Nanobody variants against a GAD-like domain

The target is a GAD-like domain-containing protein from an uncultured Oscillibacter species: MDLFQSFQRECPAPAALCGKYASVLPPELLNVWRGYGFGTLLDGCLKIINPDEYQDLLWDTYALGDSAIPVFATAFAGLLTWEKGRYLRFVNYQSGTFEDVCAGLKFFWCDLADGVFNDRFLELAQYREAVQTLGPLDFDECFG

The starting nanobody is: EVQLVESGGGLVQAGGSLRLSCVASGITLGNRLNAWYRQPPGNERDWVATINNDDTDYADSVKGRFTVSRDNAKNTLYLQMNSLEPEDTATYYCWDFSYNIWGQGTLVTVSS

Computed backbone of the complex, before any changes:
């Protein structure tokens, strides 16, 4: 996959943090944490995030927050959560809705690279227009 | 056909060494993300080591004893295991991120 050629690391994932999530997150994601760390893909449109930094937000705003682990953030204030040890869900704070993204992570990375999600939770074309107009985001920022 | 094939497992006495190989076919490992896992008898798969480009990382239980490496000319991932202990007994699997595939495993048995 060429997806990670554009990855920009914000910080490494500490070993203690990987250990904390080793029994609840899929090995595919933990290996990404260990190999790449936390940072951005798709020129900032998608973030691989530290769940500890987003868990309080999720608890305050999402009815299943206790059982959901926030693992990605989008440029438009969305979170992708790992649910019930089995699937990825998009929590859309702009519309106040959510949708299931995929079961497991087996195909997530190749689907991401192939543009399957570009017109769904990423809104990649809108993101690129926003960056062209407003400039790029810092890691802790979002549009809207 | 894309596959990973582990080899080099076997029976070894405690304190001994083994080197595991994982040969990739149908794909090029390159400098991409690869990992070794192990599954002790009757247990779940545990992470052992990760290599991404030249960066390596290890589980605490193997740090200092195991070394992961890759030879791109041979399209092969290696795990050098030194100072083996009975708790290292497991089936060892290699994993490739780009295709999200696992090998079939190679059994390592460490006798006391």
């Amino acid at each position: 996959m060429d997806l990670f050629q554009s990855f920009q690391r914000e910080c490494p994932a500490p070993a203690a943090l990987c250990g904390k999530y080793a029994s609840v997150l899929p090995p595919e994601l933990l290996n990404v944490w260990r190999g790449y760390g936390f940072g951005t893909l798709l020129d900032g449109c998608l973030k691989i995030i530290n769940p500890d930094e987003y868990q309080d937000l999720l608890w305050d705003t999402y009815a299943l927050g206790d059982s959901a682990i926030p693992v990605f953030a989008t440029a438009f204030a969305g979170l992708l959560t790992w649910e019930k040890g089995r699937y990825l869900r998009f929590v859309n704070y702009q519309s106040g809705t959510f949708e299931d993204v995929c079961a497991g992570l087996k195909f997530f990375w190749c689907d991401l690279a192939d543009g399957v999600f570009n017109d769904r939770f990423l809104e990649l074309a809108q993101y690129r227009e926003a960056v062209q107009t407003l400039g790029p985001l810092d890691f802790d920022e979002c549009f809207g | 056909e894309v596959q990973l094939v582990e080899s080099g497992g076997g029976l070894v006495q405690a304190g001994g060494s083994l080197r595991l190989s994982c040969v990739a076919s149908g794909i090029t490992l390159g400098n991409r993300l690869n990992a070794w896992y192990r599954q002790p008898p009757g247990n779940e798969r545990d992470w052992v080591a990760t290599i991404n480009n030249d960066d390596t990382d290890y589980a605490d239980s193997v740090k200092g004893r195991f070394t992961v490496s890759r030879d791109n000319a041979k399209n092969t991932l290696y795990l050098q295991m030194n100072s083996l202990e009975p708790e290292d007994t497991a089936t060892y699997y290699c994993w490739d991120f780009s295709y999200n595939i696992w090998g079939q495993g190679t059994l390592v048995t460490v006798s006391s």

Residues are numbered sequentially along each chain, without an antibody numbering scheme. Nothing here is measured: structures and binding effects alike are computed predictions.

The site is mostly helical, centred on the target's P27 to Y36. In CDR1, the binder's R32 pairs with target D2 and contacts M1, while its L33 lies against target N31, V32 and Y36. In CDR2, T50 rests on target R34, and N52 hydrogen-bonds to the backbone of target G35. In CDR3, W95 covers target E28 and N31, F97 meets target F4, V32 and W109, and N100 reaches target E28 and K106. Framework Y37 contacts target P27 and N31, and framework W47 contacts target R34. All edits are to the binder, and each variant is built on the best design so far, the incumbent.

1. The combination R32L, L33H and D57N is likely detrimental to binding, relative to the starting design. No reliable pose emerges. Leucine cannot keep R32's salt bridge to target D2, and histidine puts a polar ring against target V32 and Y36. Either could matter, whereas D57 has no steady contact to lose.

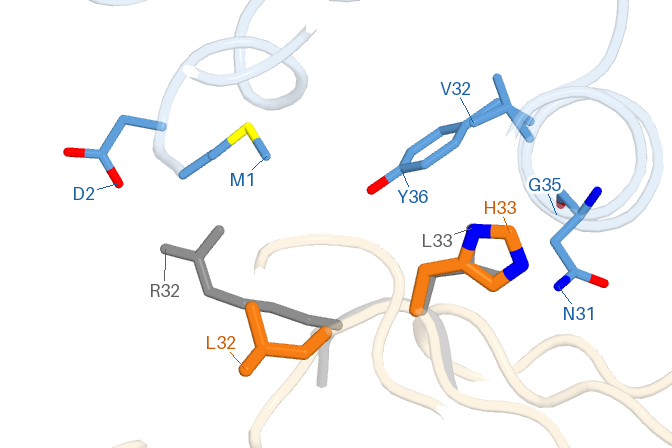
L33H and R32L, overlaid on the earlier pose near target M1, D2, V32 and Y36, with old side chains gray, new ones orange and target residues blue. Throughout, dashed lines are the polar contacts of just the one model drawn; some don't hold up in repeat predictions, and the text doesn't count them.

2. With D55E, D57E and W95Y, predicted binding comes out weaker than the incumbent's, and the pose is uncertain. Neither CDR2 aspartate has a steady partner, so suspicion falls on position 95, where tyrosine offers less ring surface to target E28 and N31.

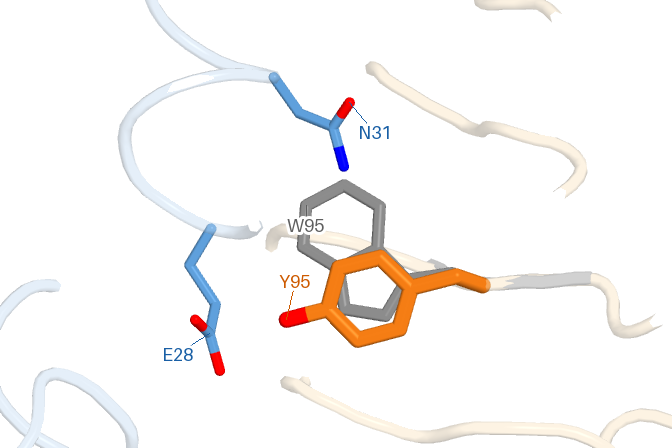
W95Y, overlaid on the earlier pose beside target E28 and N31.

3. After A35V and N52V, modelled binding moves downward. A35 only grazes target N31, while N52 lies against target G35 and Y36 and bonds to the G35 backbone. A valine side chain cannot make that bond, but without a dependable pose the two edits cannot be separated.

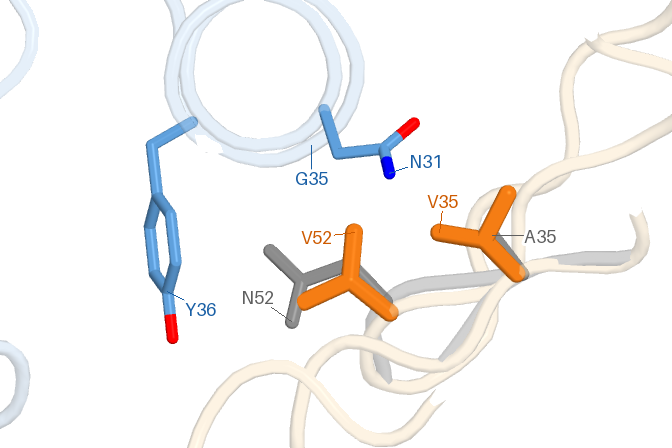
N52V and A35V, overlaid on the earlier pose near target N31, G35 and Y36.

4. Carrying N31G, S98Q and N100Q, the nanobody is predicted to be a stronger binder and becomes the incumbent. Its position 31 has no steady contact before or after, and position 98 still just brushes target M1. The longer Q100 keeps target E28 and trades a hydrogen bond to the target K106 backbone for packing against that residue. These contacts do not clearly explain the gain.

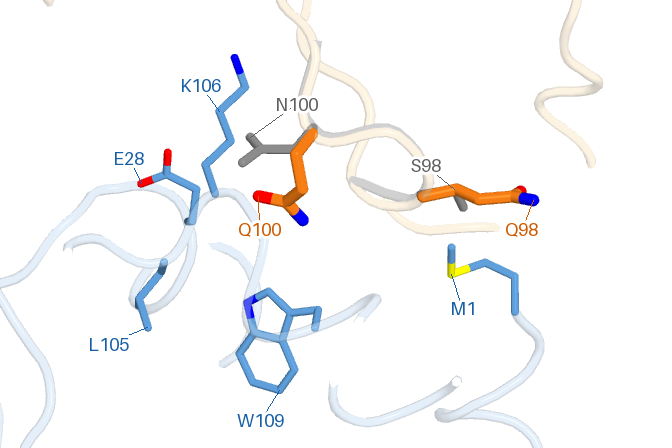
N100Q and S98Q with target M1, E28, L105, K106 and W109.

5. The predicted affinity conferred by R32Y, W95N and Q100N trails the incumbent's by a wide margin, with no reliable pose. R32 now only skims target D2, and Q100N restores a residue that the starting design accommodates. The likeliest cost is replacing the broad W95 ring over target E28 and N31 with a small amide.

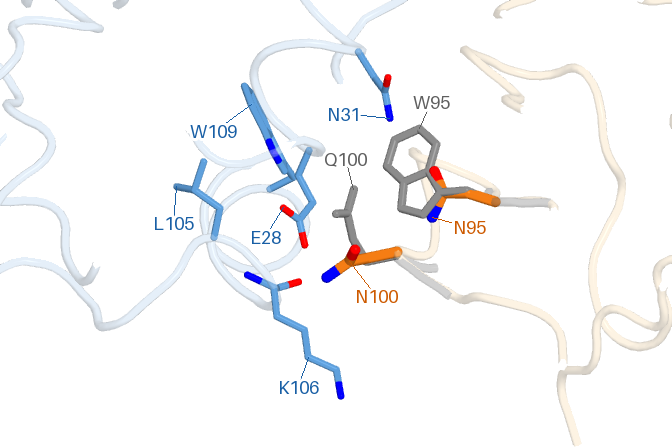
Q100N and W95N, overlaid on the earlier pose near target E28, N31 and K106.

6. Next come L33Q, A35N and F97M, which give a much looser predicted binder that cannot be placed with confidence. Glutamine brings polarity to target V32 and Y36, asparagine enlarges position 35 beside target N31, and methionine replaces the ring facing target F4, V32 and W109. Disturbing both nonpolar contacts around V32 is plausibly too much.

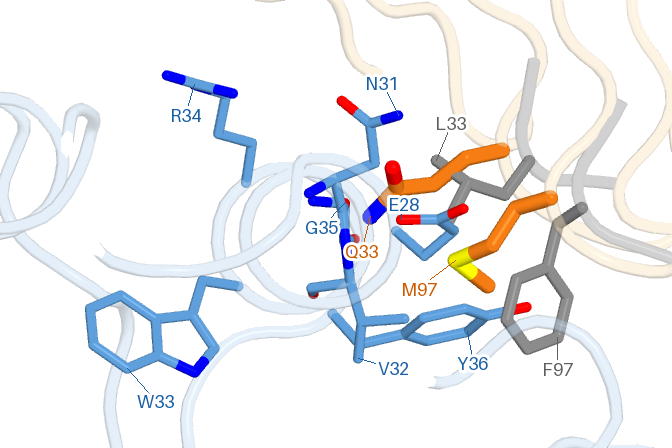
F97M and L33Q, overlaid on the earlier pose near target N31, V32 and Y36.

7. F97D, Q98M and Q100E together are likely very detrimental to binding. The pose is unresolved, but aspartate would put a charge against the hydrophobic target F4, V32 and W109, and E100 could repel target E28. Q98, which only brushes target M1, has little to lose.

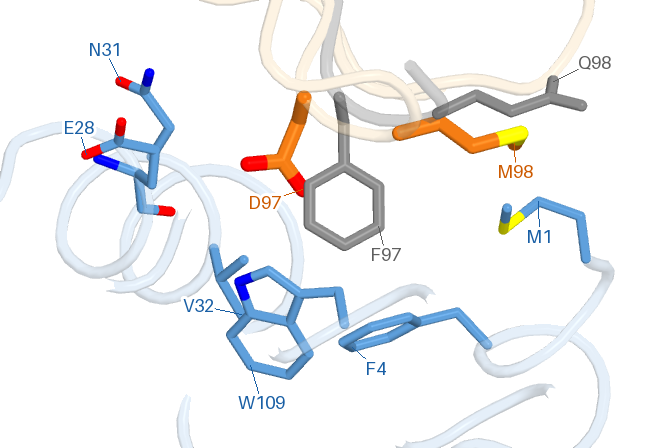
F97D and Q98M, overlaid on the earlier pose near target M1, F4, V32 and W109.

8. With A35P, T50I and Q98N, computed binding comes out weaker, and no pose is trustworthy. Proline removes a backbone NH and may distort the strand facing target N31. Isoleucine replaces T50's hydroxyl with extra bulk beside target R34. Either seems more consequential than shortening the peripheral Q98.

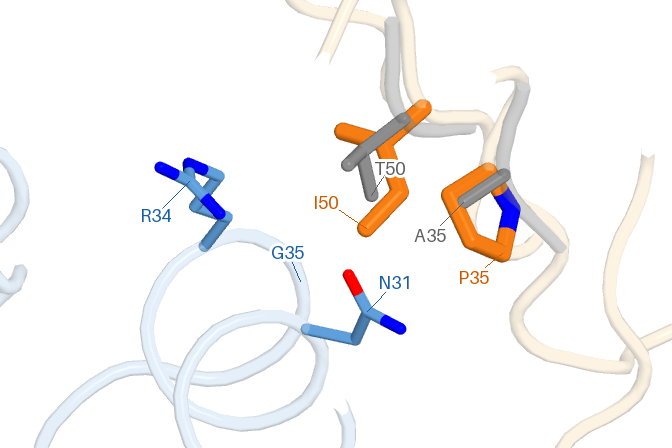
T50I and A35P with target N31, R34 and G35.

9. After L33N, A35V and F97L, modelled binding falls sharply, and the placement is uncertain. Valine adds bulk near target N31, while the other edits shrink the side chains on either side of target V32. As in variant 6, a polar residue at 33 accompanies loss of the ring at 97, so their costs remain entangled.

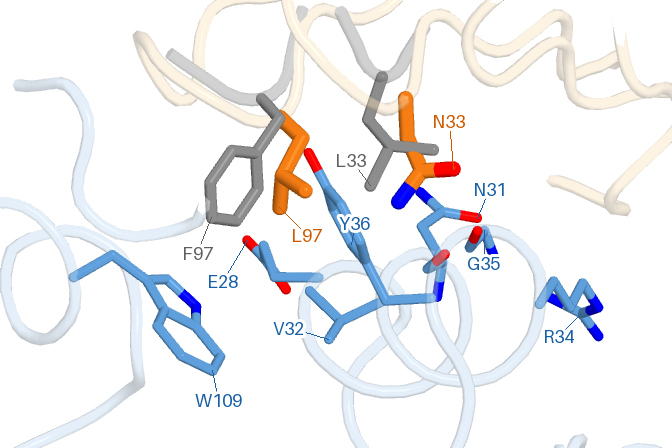
F97L and L33N, overlaid on the earlier pose near target V32, Y36 and W109.

10. Carrying N52V and D57Q, the nanobody is probably a weaker binder than the incumbent. Here the pose holds: V52 still lies against target G35 and Y36 but loses the backbone hydrogen bond. Q57 just reaches target R34, and the binder's T50 gains a hydrogen bond to target N31. These additions apparently do not compensate for the missing amide.

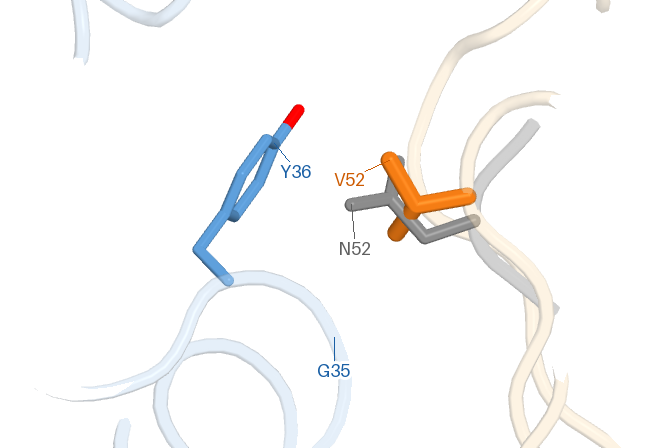
N52V beside target G35 and Y36.

11. The predicted affinity with A35L and W95R falls far short of the incumbent's, and no convincing pose is found. Arginine could in principle pair with target E28, but it lacks tryptophan's broad face over E28 and N31. Leucine may also crowd target N31 from position 35.

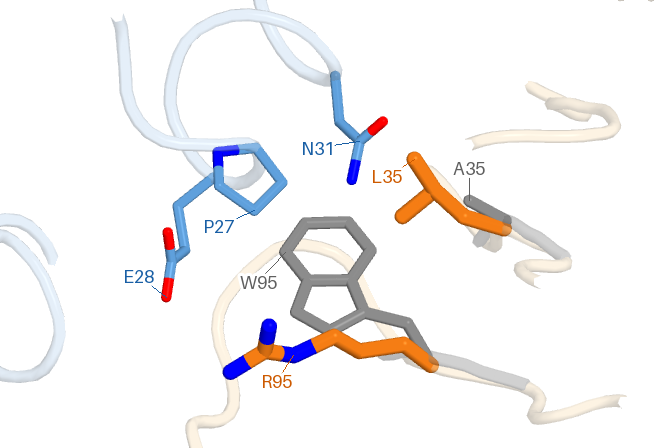
W95R and A35L, overlaid on the earlier pose near target P27, E28 and N31.

12. Pairing A35V with D57Q yields a much tighter predicted binder, which takes over as incumbent. V35 packs against target N31, which alanine only grazes. Q57 hydrogen-bonds to the backbone of target R34, where aspartate has no steady contact. The binder's L33 also shifts from target V32 toward G35. A filled gap and an added bond plausibly explain the gain, though neither edit is tested alone. Both appear in earlier losing variants, which suggests that their companions outweigh them there.

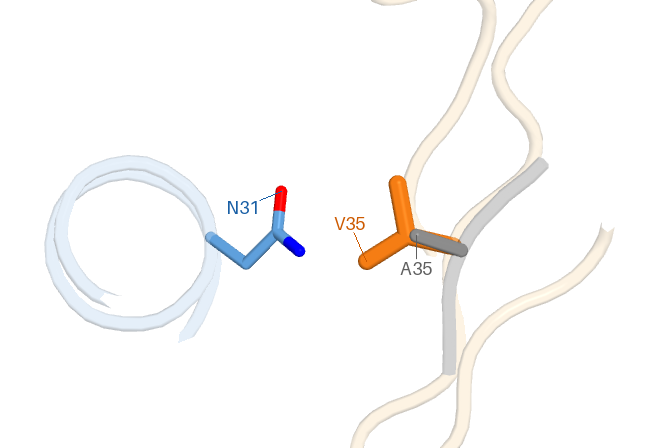
A35V beside target N31.

13. The set V35A, N52V and Q100N is likely to be strongly detrimental to binding. Position 35 withdraws from target N31, V52 loses the bond to the target G35 backbone, and the unchanged Q57 loses its bond to target R34. In the incumbent, Q100 rests on target K106 and W109, whereas N100 bonds to target E28. The binder's L33 slides back toward target N31 and V32, and its W102 leaves target P27. A new bond from W47 to target N31 seems insufficient to offset these losses.

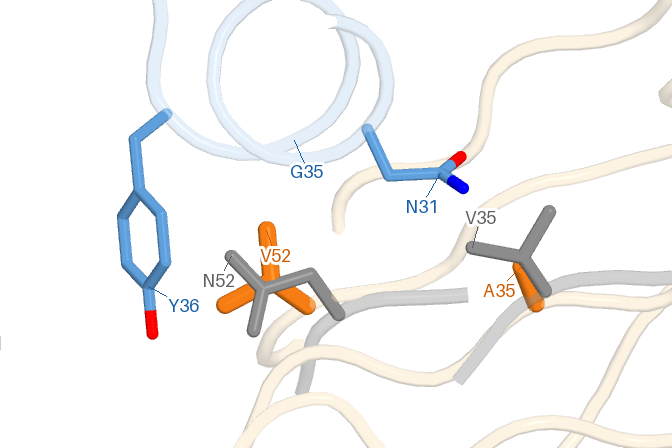
N52V and V35A with target N31, G35 and Y36.

14. With L33V and N52D, predicted binding comes out much weaker, without a reliable pose. Both positions face target G35 and Y36. Valine has less reach than leucine, and aspartate keeps asparagine's shape but cannot donate a hydrogen bond to a backbone carbonyl. That side of the interface probably suffers twice.

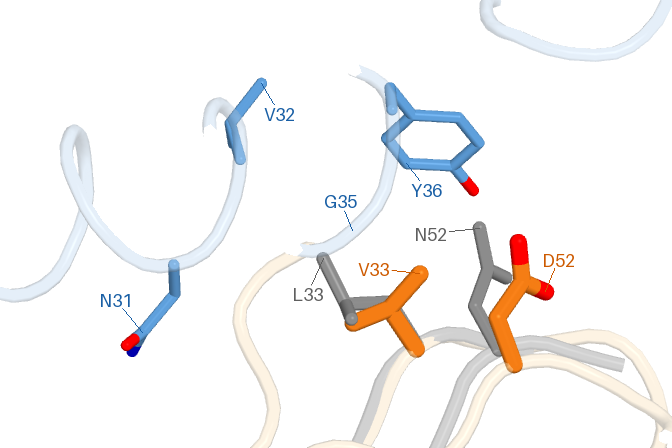
L33V and N52D, overlaid on the earlier pose near target G35 and Y36.

15. After V35W, N52G and F97L, modelled binding drops steeply and the pose is undefined. Tryptophan is probably too large where valine fits against target N31. Glycine removes the side chain that bonds to target G35, and leucine offers less surface to target F4, V32 and W109. Any of the three could contribute.

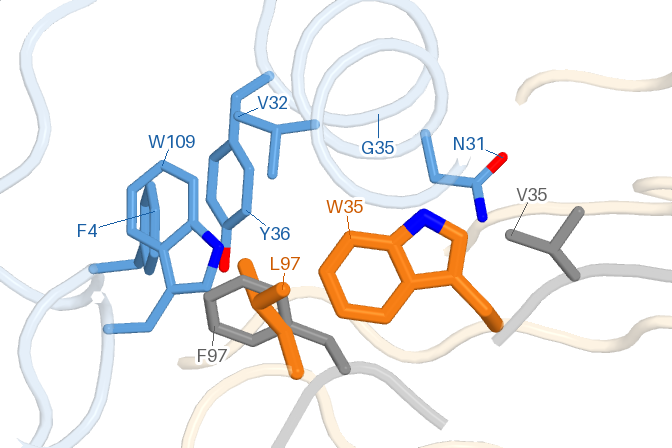
F97L and V35W with target F4, N31, V32 and W109.

16. Carrying W95L, F97Y and Q100D, the nanobody is probably a far weaker binder, with no dependable pose. Leucine covers less of target E28 and N31, and tyrosine adds a hydroxyl to a nonpolar patch. Aspartate shortens the side chain resting on target K106 and W109 and brings negative charge near target E28. The individual costs are unknown.

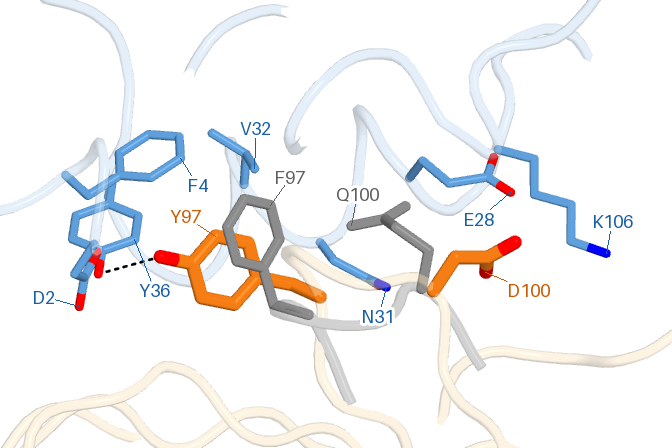
F97Y and Q100D with target F4, E28, V32 and K106.

The best design overall is variant 12, carrying N31G, A35V, D57Q, S98Q and N100Q. It is predicted to bind far better than the starting nanobody, with a moderately confident interface. Its sequence is: EVQLVESGGGLVQAGGSLRLSCVASGITLGGRLNVWYRQPPGNERDWVATINNDDTQYADSVKGRFTVSRDNAKNTLYLQMNSLEPEDTATYYCWDFQYQIWGQGTLVTVSS

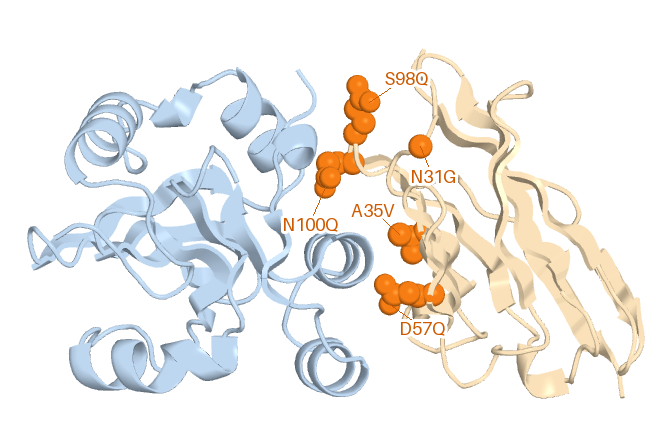
The whole final complex, with the target pale blue, the binder pale orange and side chains that differ from the start as orange spheres.

For this target, the predictions favor aromatic and aliphatic packing along the helical face, flanked by neutral amides that reach its backbone. In CDR3, they favor W95 over target E28 and N31, F97 against target F4, V32 and W109, and Q100 on target K106 and W109. In CDR1, they favor L33 against target G35 and Y36 and a modest branched side chain, V35, against target N31. In CDR2, N52 and Q57 bond to the backbone of target G35 and R34, respectively. The unedited framework residues Y37, W47 and W102 complete the interface at target P27, E28, N31 and R34.

The predictions disfavor replacing either CDR3 ring, putting a polar or shorter residue at 33, and removing the amide at 52. They also disfavor proline, asparagine or large side chains at 35 and acidic ones at 100. Since every variant combines edits, these preferences are inferred from recurring patterns, and none is established for a single position.